Engineer: The target is an HTH hxlR-type domain-containing protein: MDNLDKKVVECPVNLAVNLINKKWTIQILRDIFFGKTHFNEFKENKSVSNKVLSECLKEMEENRLIKKITSPDKTNTEYQLTSLGKSMNRVLYELAMFTLNNEISDKYYTEETKNDLKQSFKRTLDIK

The starting nanobody, numbered sequentially along its chain, is: QVQLVESGGGLVQPGGSLRLSCVASGFTLSTGKIISVGWFRQAPGKEREGLSLIYLRSGGRTSYSDSVKGRFTISRDNAKNTVYLQMNSLKPEDTAVYYCVAIGLSSNLPPFYWGQGTQVTVSS

Predicted complex (target, then binder):
């Protein structure tokens, strides 16, 4: 089907951005890599309403970045990364390295703290 | 207040073994705002090297640097609020001060809480 108005070839960067474009998606991915699994944990230190967070999580699930695991009695719900969601580890790592390797982070961290953070992100994100 | 106290360092011959302990207080290994606990080391004249972390949630995943993978094992005992580093097949290059570390993700800063360190010397 050759329709230029409907068959725009997307840049690979744009395709990735479309998956993570909501305000909180990247921060939620980070949180899950760092061990958070519950809705209330994702709200910590974020100015986000329950509605906005729920919509973000639902979109992330629809985009196959995360999966929702509900206990048999439906009293406990956890969010886990899918294989696709796990493959975002390098993207998160390079976002952190961009700030830690540049003057942006100088007003927030000493050089010793930057080194510790780089190693922590490498380990937690399972970077080879 | 988060506190970490290391023990178990000392002098050992190449090929030998040591087990380091890190007793935590001010948080529990089973719950809380600390995300991971583990070990860094610093050899003379070198930057601190992250060796191993155990992640306190989601099944207790472990991570190792390539320099120690296969020789060192991190573990925990939640009843004793203690994290261990079993170090086998020790080499002179493993000589360093070993630090226990707890890493949080609260307040949008990943705060690091350090123990005071324990010396490990591998020498014949």
């Amino acid at each position: 089907m050759d329709n230029l108005d409907k068959k725009v070839v997307e840049c690979p960067v744009n395709l990735a951005v479309n998956l993570i474009n909501k305000k909180w998606t990247i921060q939620i991915l980070r949180d899950i890599f760092f061990g958070k699994t519950h809705f209330n944990e994702f709200k910590e230190n974020k100015s986000v309403s329950n509605k906005v967070l729920s919509e973000c999580l639902k979109e992330m699930e629809e985009n196959r970045l995360i999966k929702k695991i509900t206990s048999p009695d439906k009293t406990n719900t956890e969010y886990q990364l899918t294989s696709l969601g796990k493959s975002m580890n390098r993207v998160l790592y390079e976002l952190a390295m961009f700030t830690l390797n540049n003057e942006i982070s100088d007003k927030y961290y000493t050089e010793e703290t930057k080194n510790d953070l780089k190693q922590s992100f490498k380990r937690t994100l399972d970077i080879k | 207040q988060v506190q970490l106290v290391e023990s178990g360092g000392g002098l050992v011959q190449p090929g030998g073994s040591l087990r380091l302990s890190c007793v935590a207080s001010g948080f529990t290994l089973s719950t809380g705002k600390i995300i991971s606990v583990g070990w860094f080391r610093q050899a003379p004249g070198k930057e601190r090297e992250g060796l191993s972390l155990i992640y306190l949630r989601s099944g207790g995943r472990t991570s190792y640097s390539d320099s120690v993978k296969g020789r060192f094992t991190i573990s925990r005992d939640n009843a004793k609020n203690t994290v261990y580093l079993q170090m086998n097949s020790l080499k002179p290059e493993d000589t360093a001060v070993y630090y226990c570390v707890a890493i949080g993700l609260s307040s949008n800063l990943p705060p690091f809480y350090w123990g005071q360190g324990t010396q490990v010397t591998v020498s014949s």

All structures and binding effects here are predictions from scoring modelled interfaces, not measurements.

What does N108F in the binder's CDR3 do?

Analyst: It performs about the same as the start in silico. The asparagine only grazes target N45, and the phenylalanine finds no lasting partner, so the added hydrophobic surface appears to go unused. The start remains the incumbent.

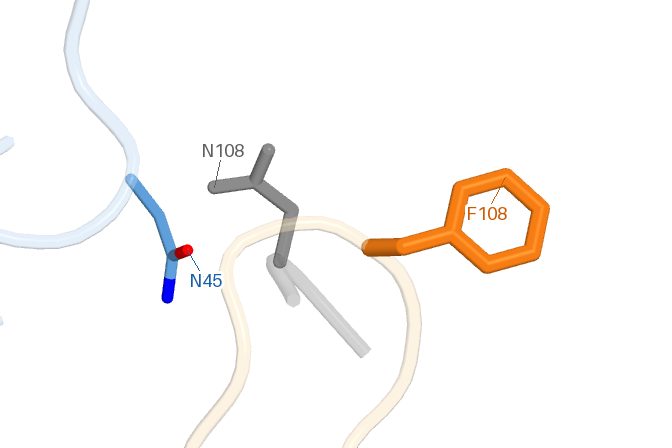
N108F beside target N45, with the old side chain in gray, the new one in orange and the target in blue. Here and below, any dashes link polar atoms that lie close in one sampled model; the text goes by what most predictions agree on, which may be fewer bonds.

Engineer: And G104R, also in CDR3?

Analyst: That variant is far more likely to bind, by the model, and becomes the incumbent. Neither residue keeps a contact with the target. Elsewhere, binder I35 gains contact with target K36 and binder Y55 with target F34, while binder R57 loses its salt bridge to target E41 and approaches the like-charged K36. Replacing a flexible glycine may restrict the loop's shape, but the contacts don't explain so large a gain.

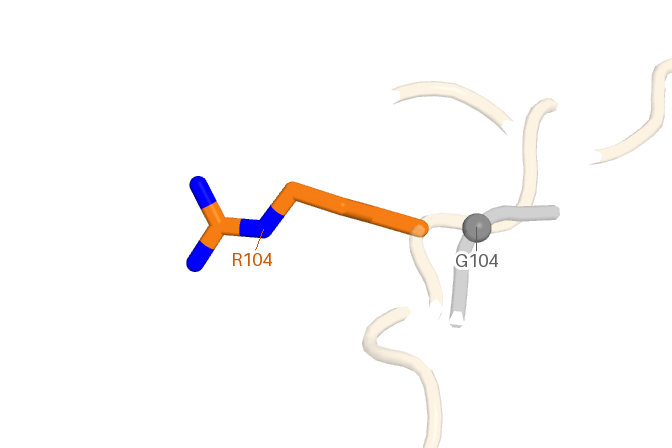
G104R, with no target residue close enough to be drawn.

Engineer: With G104R kept, how does R61A in CDR2 fare?

Analyst: It underperforms badly in silico. The arginine hydrogen-bonds to the backbone of target F33 and T124, which alanine's methyl group cannot do, and the model no longer places the binder reliably. Those bonds probably help fix its orientation.

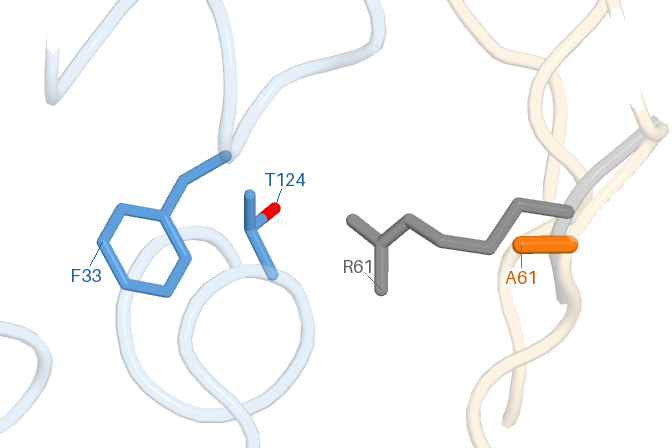
R61A with target F33 and T124.

Engineer: What about I35N in CDR1?

Analyst: By the model, it is less likely to bind than the incumbent. Isoleucine rests against target F34 and K36, whereas asparagine keeps only F34. Binder Y55 also loses F34, although binder R57 regains target E41. A polar amide may be a poorer fit against an aromatic ring and a lysine's carbon chain.

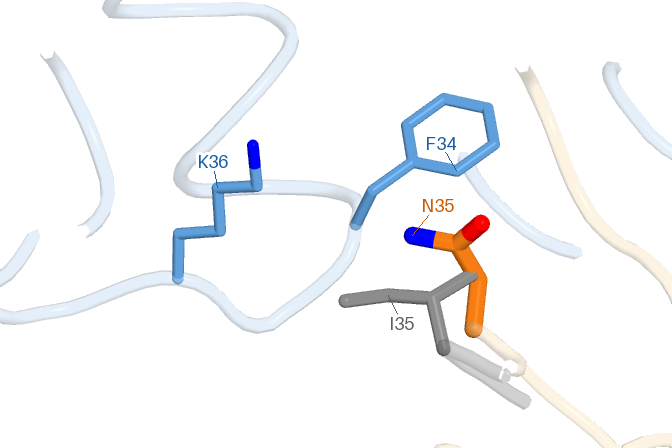
I35N with target F34 and K36.

Engineer: Suppose CDR2 takes Y55A, R57N and S58L together.

Analyst: The variant underperforms by a wide margin in silico. Alanine gives up the tyrosine's contact with target F34 and T124, including a hydrogen bond to the latter. Asparagine lies against target G35, where arginine had touched target K36 and paired with E44. Leucine loses the serine's backbone hydrogen bond with G35. Binder R61 loses its backbone bonds too, and the damage can't be assigned to any one mutation.

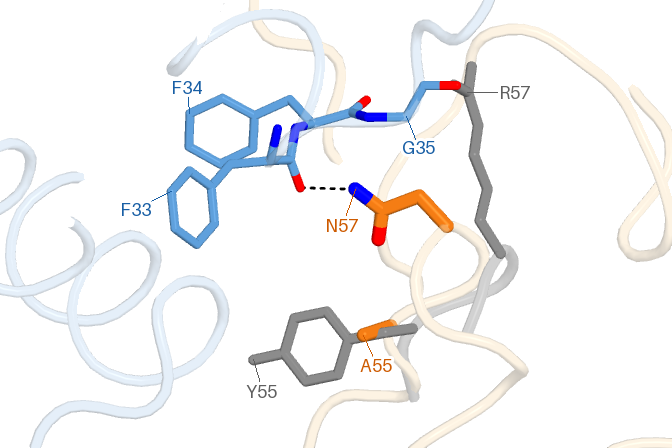
R57N and Y55A with target F33, F34 and G35, the old binder laid onto the new pose.

Engineer: How does R61V in CDR2 compare with the incumbent?

Analyst: The model makes it far less likely to bind. As with alanine, no dependable pose emerges. Valine adds some bulk, but its side chain cannot donate hydrogen bonds to the backbone of target F33 and T124, which is probably what matters.

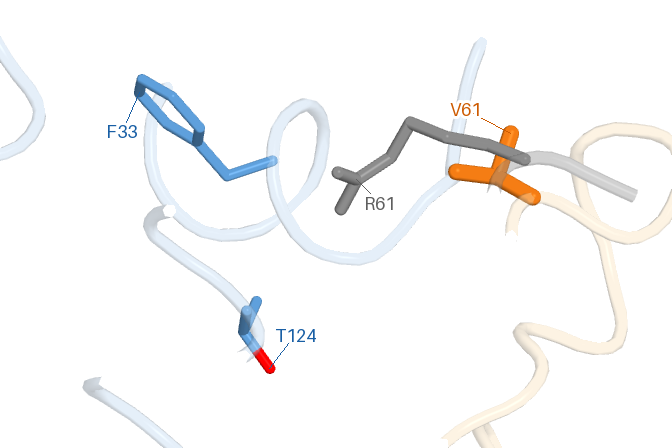
R61V with target F33 and T124.

Engineer: And Y55N alone, in the same loop?

Analyst: It underperforms in silico. Tyrosine lies against target F34 and T124 and hydrogen-bonds to T124, while the shorter asparagine just brushes target F33, F34 and G35. Binder I35 also loses target K36. The likely cost is the missing ring surface.

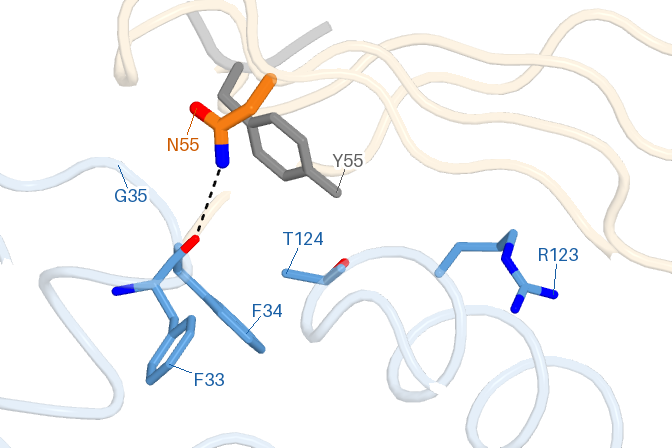
Y55N with target F33, F34, G35, R123 and T124.

Engineer: Back in CDR3, what happens with F112R?

Analyst: Binding becomes much less likely, by the model. Phenylalanine covers D116, L117 and S120 on a target helix. Arginine settles on none of them, even with the acidic D116 available. Binder R57 also loses its salt bridge to target E44, and binder R61 its bond to target T124, so the disturbance seems to reach CDR2.

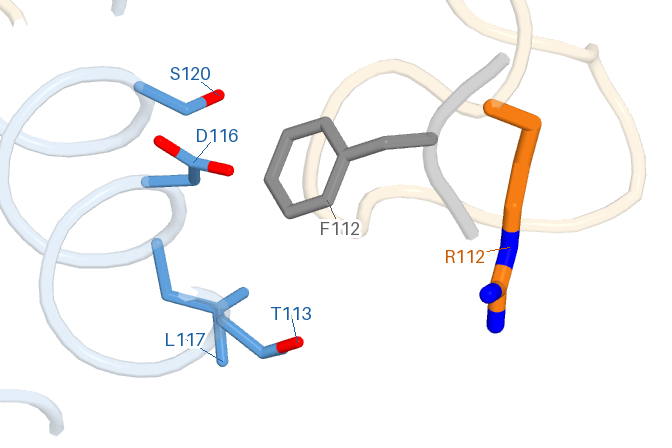
F112R with target T113, D116, L117 and S120.

Engineer: What about F112S?

Analyst: It comes out roughly level in silico, so the incumbent stays. Serine also loses the helix contacts, but the pose shifts. Binder Y55 trades its hydrogen bond to target T124 for one to the F33 backbone, binder R57 pairs with target E41, and binder S63 bonds to target R123. These new contacts may offset the lost ring.

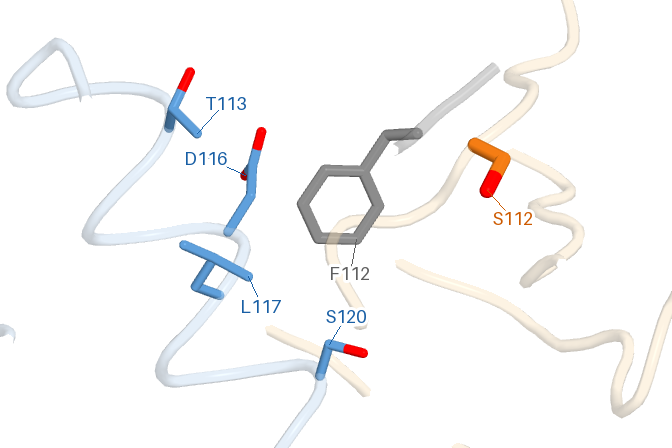
F112S with target T113, D116, L117 and S120.

Engineer: And F112L?

Analyst: That one underperforms heavily in silico. Leucine retains target D116 and L117 but not S120. Some contacts form elsewhere, while hydrogen bonds from binder R48 to target N115 and binder Y55 to target T124 disappear. The local contacts don't explain why leucine fares so much worse than serine; how the whole binder settles may matter more.

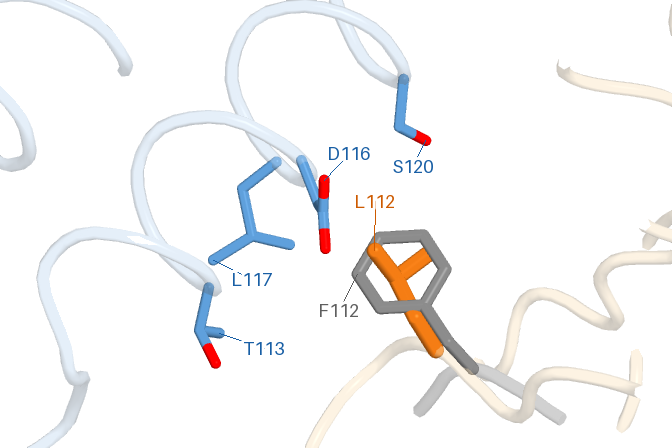
F112L with target T113, D116, L117 and S120.

Engineer: How does S107Y in CDR3 do?

Analyst: It outperforms the incumbent in silico and is carried forward with G104R. Neither serine nor tyrosine holds a persistent contact with the target in this comparison, so the contacts leave the gain unexplained.

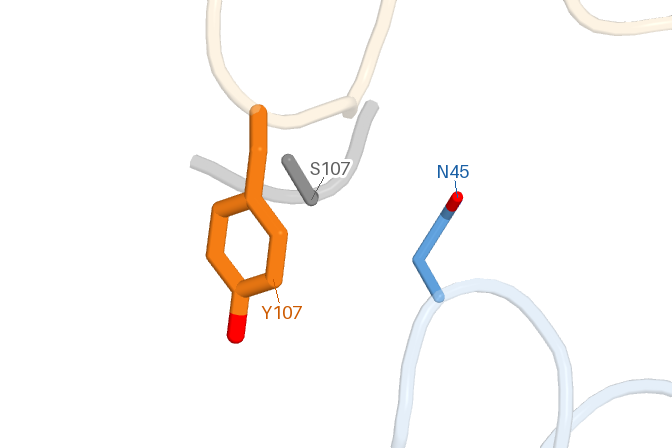
S107Y with target N45.

Engineer: On that background, what does Y55F in CDR2 do?

Analyst: By the model, it is about as likely to bind, and the incumbent is unchanged. Removing the hydroxyl costs the hydrogen bonds to target T124, but the ring still sits against target F34 and T124. Among other shifts, binder G50 and S63 gain hydrogen bonds with target R123. Set beside Y55N, this suggests that the ring matters more than the hydroxyl.

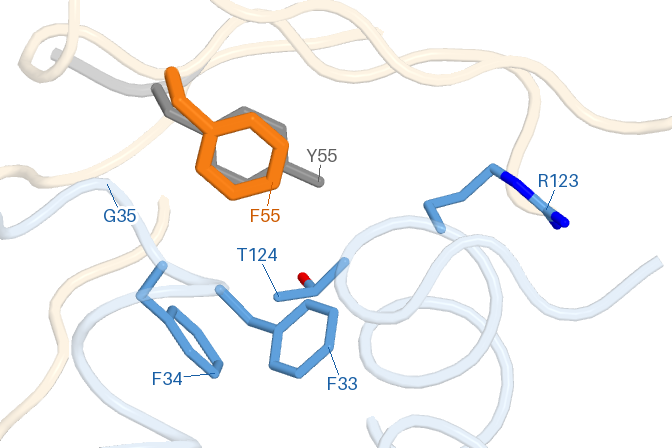
Y55F with target F33, F34, G35, R123 and T124.

Engineer: What of L53T, S58Y and R61T together in CDR2?

Analyst: The combination severely underperforms in silico. In the incumbent, binder L53 leans on target R123, binder S58 meets target G35 and T37, and binder R61 bonds to the target backbone. The variant has no trustworthy pose from which to read new contacts. Losing the arginine is a plausible cause, given R61A and R61V, but the other mutations may contribute.

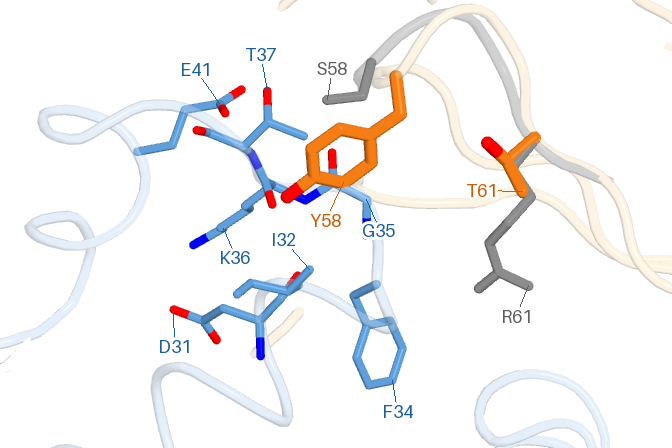
S58Y and R61T with target D31, I32, F34, G35, K36, T37 and E41, the variant laid onto the earlier design's pose.

Engineer: Take one mutation in each CDR: I35N, Y55F and P110L.

Analyst: This variant is more likely to bind, by the model, and all three mutations enter the incumbent. Proline had no stable target contact, whereas leucine reaches target F34 and F121, aromatic partners that suit a hydrophobic side chain. Binder F55 keeps the ring contacts, and binder N35 only skims target F34 and K36. Target E44 now pairs with binder K33 instead of R57. Since I35N alone underperforms on an earlier background and Y55F alone is neutral, P110L may drive the gain, but no variant isolates it.

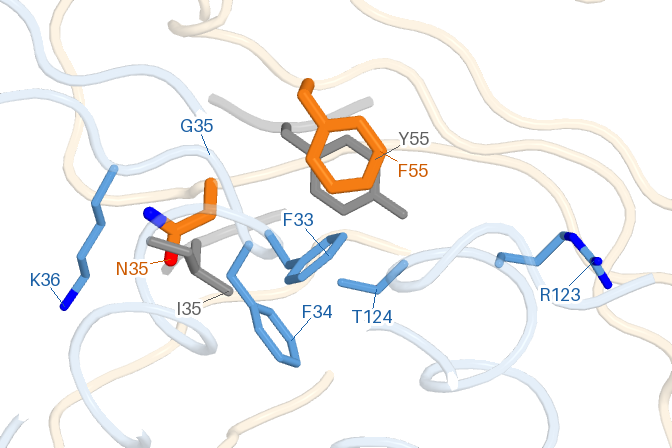
Y55F and I35N with target F33, F34, G35, K36, R123 and T124.

Engineer: From there, how does Y107L in CDR3 fare?

Analyst: It underperforms in silico. In this incumbent, the tyrosine nestles against target W24, N45 and K46 and makes a backbone hydrogen bond with target R30. Leucine retains only N45. A broad aromatic side chain seems to span this patch better.

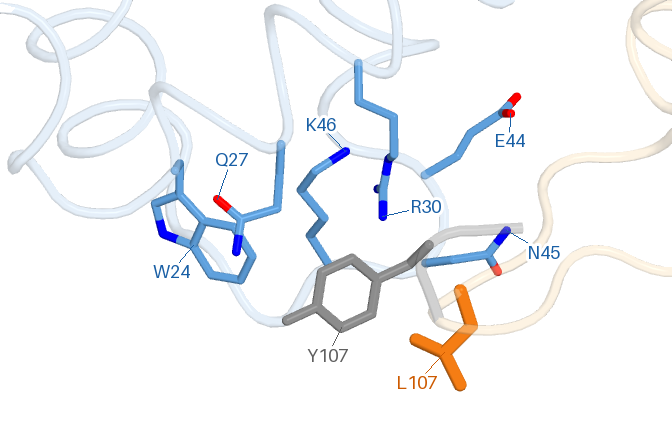
Y107L with target W24, Q27, R30, E44, N45 and K46.

Engineer: And S58A in CDR2?

Analyst: There is little to separate it from the incumbent in silico, so serine stays. Its hydrogen bond to the backbone of target G35 gives way to alanine's glancing contact with target G35 and T37. That bond apparently adds little, perhaps because water can satisfy the same groups.

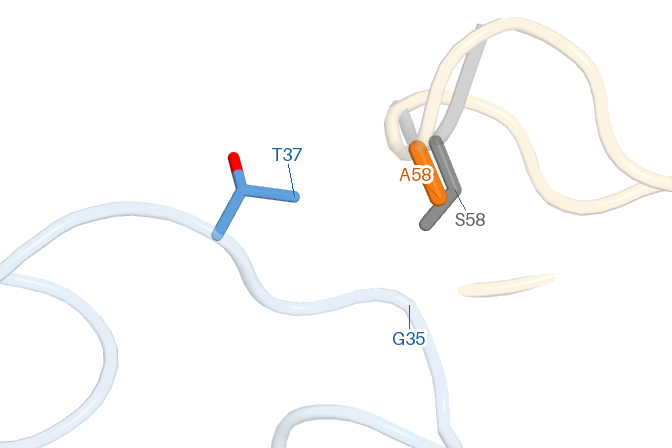
S58A with target G35 and T37.

Engineer: What does R61S do in that loop?

Analyst: It leaves the variant less likely to bind, by the model. Serine appears too short to reach the backbone of target F33 and T124. Binder K33 also loses target E44, and binder S58 its bond to target G35. The penalty is milder than for alanine or valine, but the background differs, so serine isn't necessarily the better substitute.

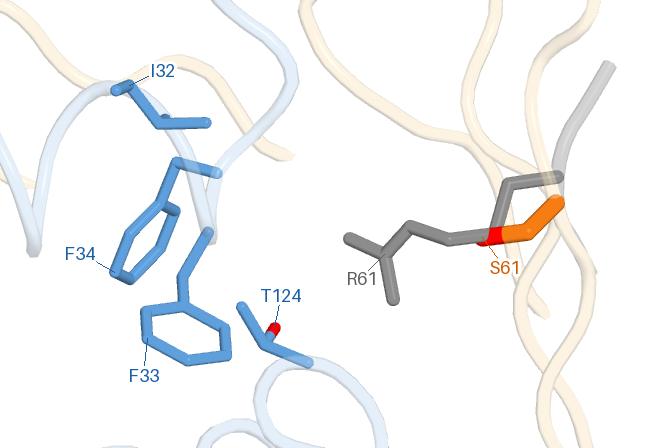
R61S with target I32, F33, F34 and T124.

Engineer: How about L53Q, also in CDR2?

Analyst: In silico, it underperforms the incumbent. Glutamine keeps leucine's contact with target R123 and adds a hydrogen bond to target T124. However, bonds from binder G50 to target R123 and binder S63 to target D126 are lost. The new bond seems not to repay the disruption around it.

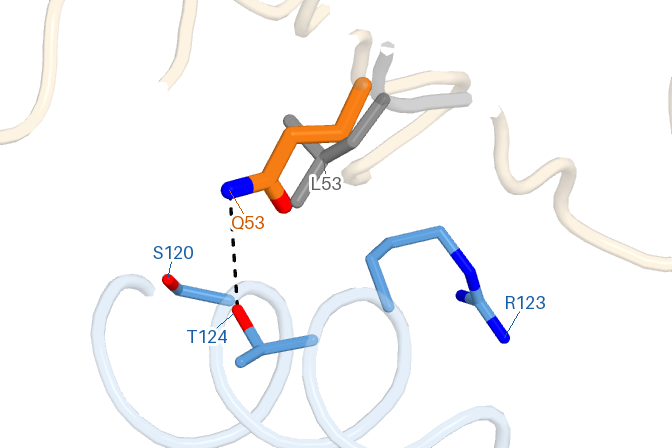
L53Q with target S120, R123 and T124.

Engineer: Which variant ranks highest overall?

Analyst: The one carrying I35N, Y55F, G104R, S107Y and P110L. It far outperforms the start in silico, and its interface is predicted with confidence.

Its sequence is: QVQLVESGGGLVQPGGSLRLSCVASGFTLSTGKINSVGWFRQAPGKEREGLSLIFLRSGGRTSYSDSVKGRFTISRDNAKNTVYLQMNSLKPEDTAVYYCVAIRLSYNLLPFYWGQGTQVTVSS

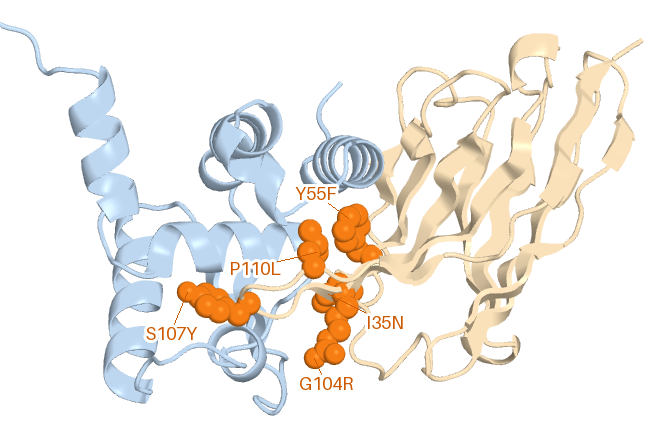
The whole final complex, with the target in pale blue, the binder in pale orange and the side chains that differ from the start as orange spheres.

Engineer: So what does this target want from a binder?

Analyst: The predictions favor hydrophobic cover around target F34, supplied by binder F55, I103, L105 and L110, with L110 also reaching target F121. In CDR2, they favor arginine at 61 to bond with the backbone of target F33 and T124, an aromatic ring at 55, and leucine over glutamine at 53 beside target R123. In CDR3, they favor tyrosine at 107 against target W24, N45 and K46, and arginine over glycine at 104, for reasons the contacts don't reveal. Phenylalanine at binder 112 suits the helix bearing target D116, L117 and S120, although serine draws level in a shifted pose.

The modelled framework contributes too, with binder R48 forming salt bridges to target E112 and D116, though no variant tests it. Binder positions 58 and 108 tolerate the single mutations tried there.

The predictions argue against shortening binder R61, removing the ring at 55 or 107, putting arginine or leucine at 112, or introducing asparagine at 35 on its own.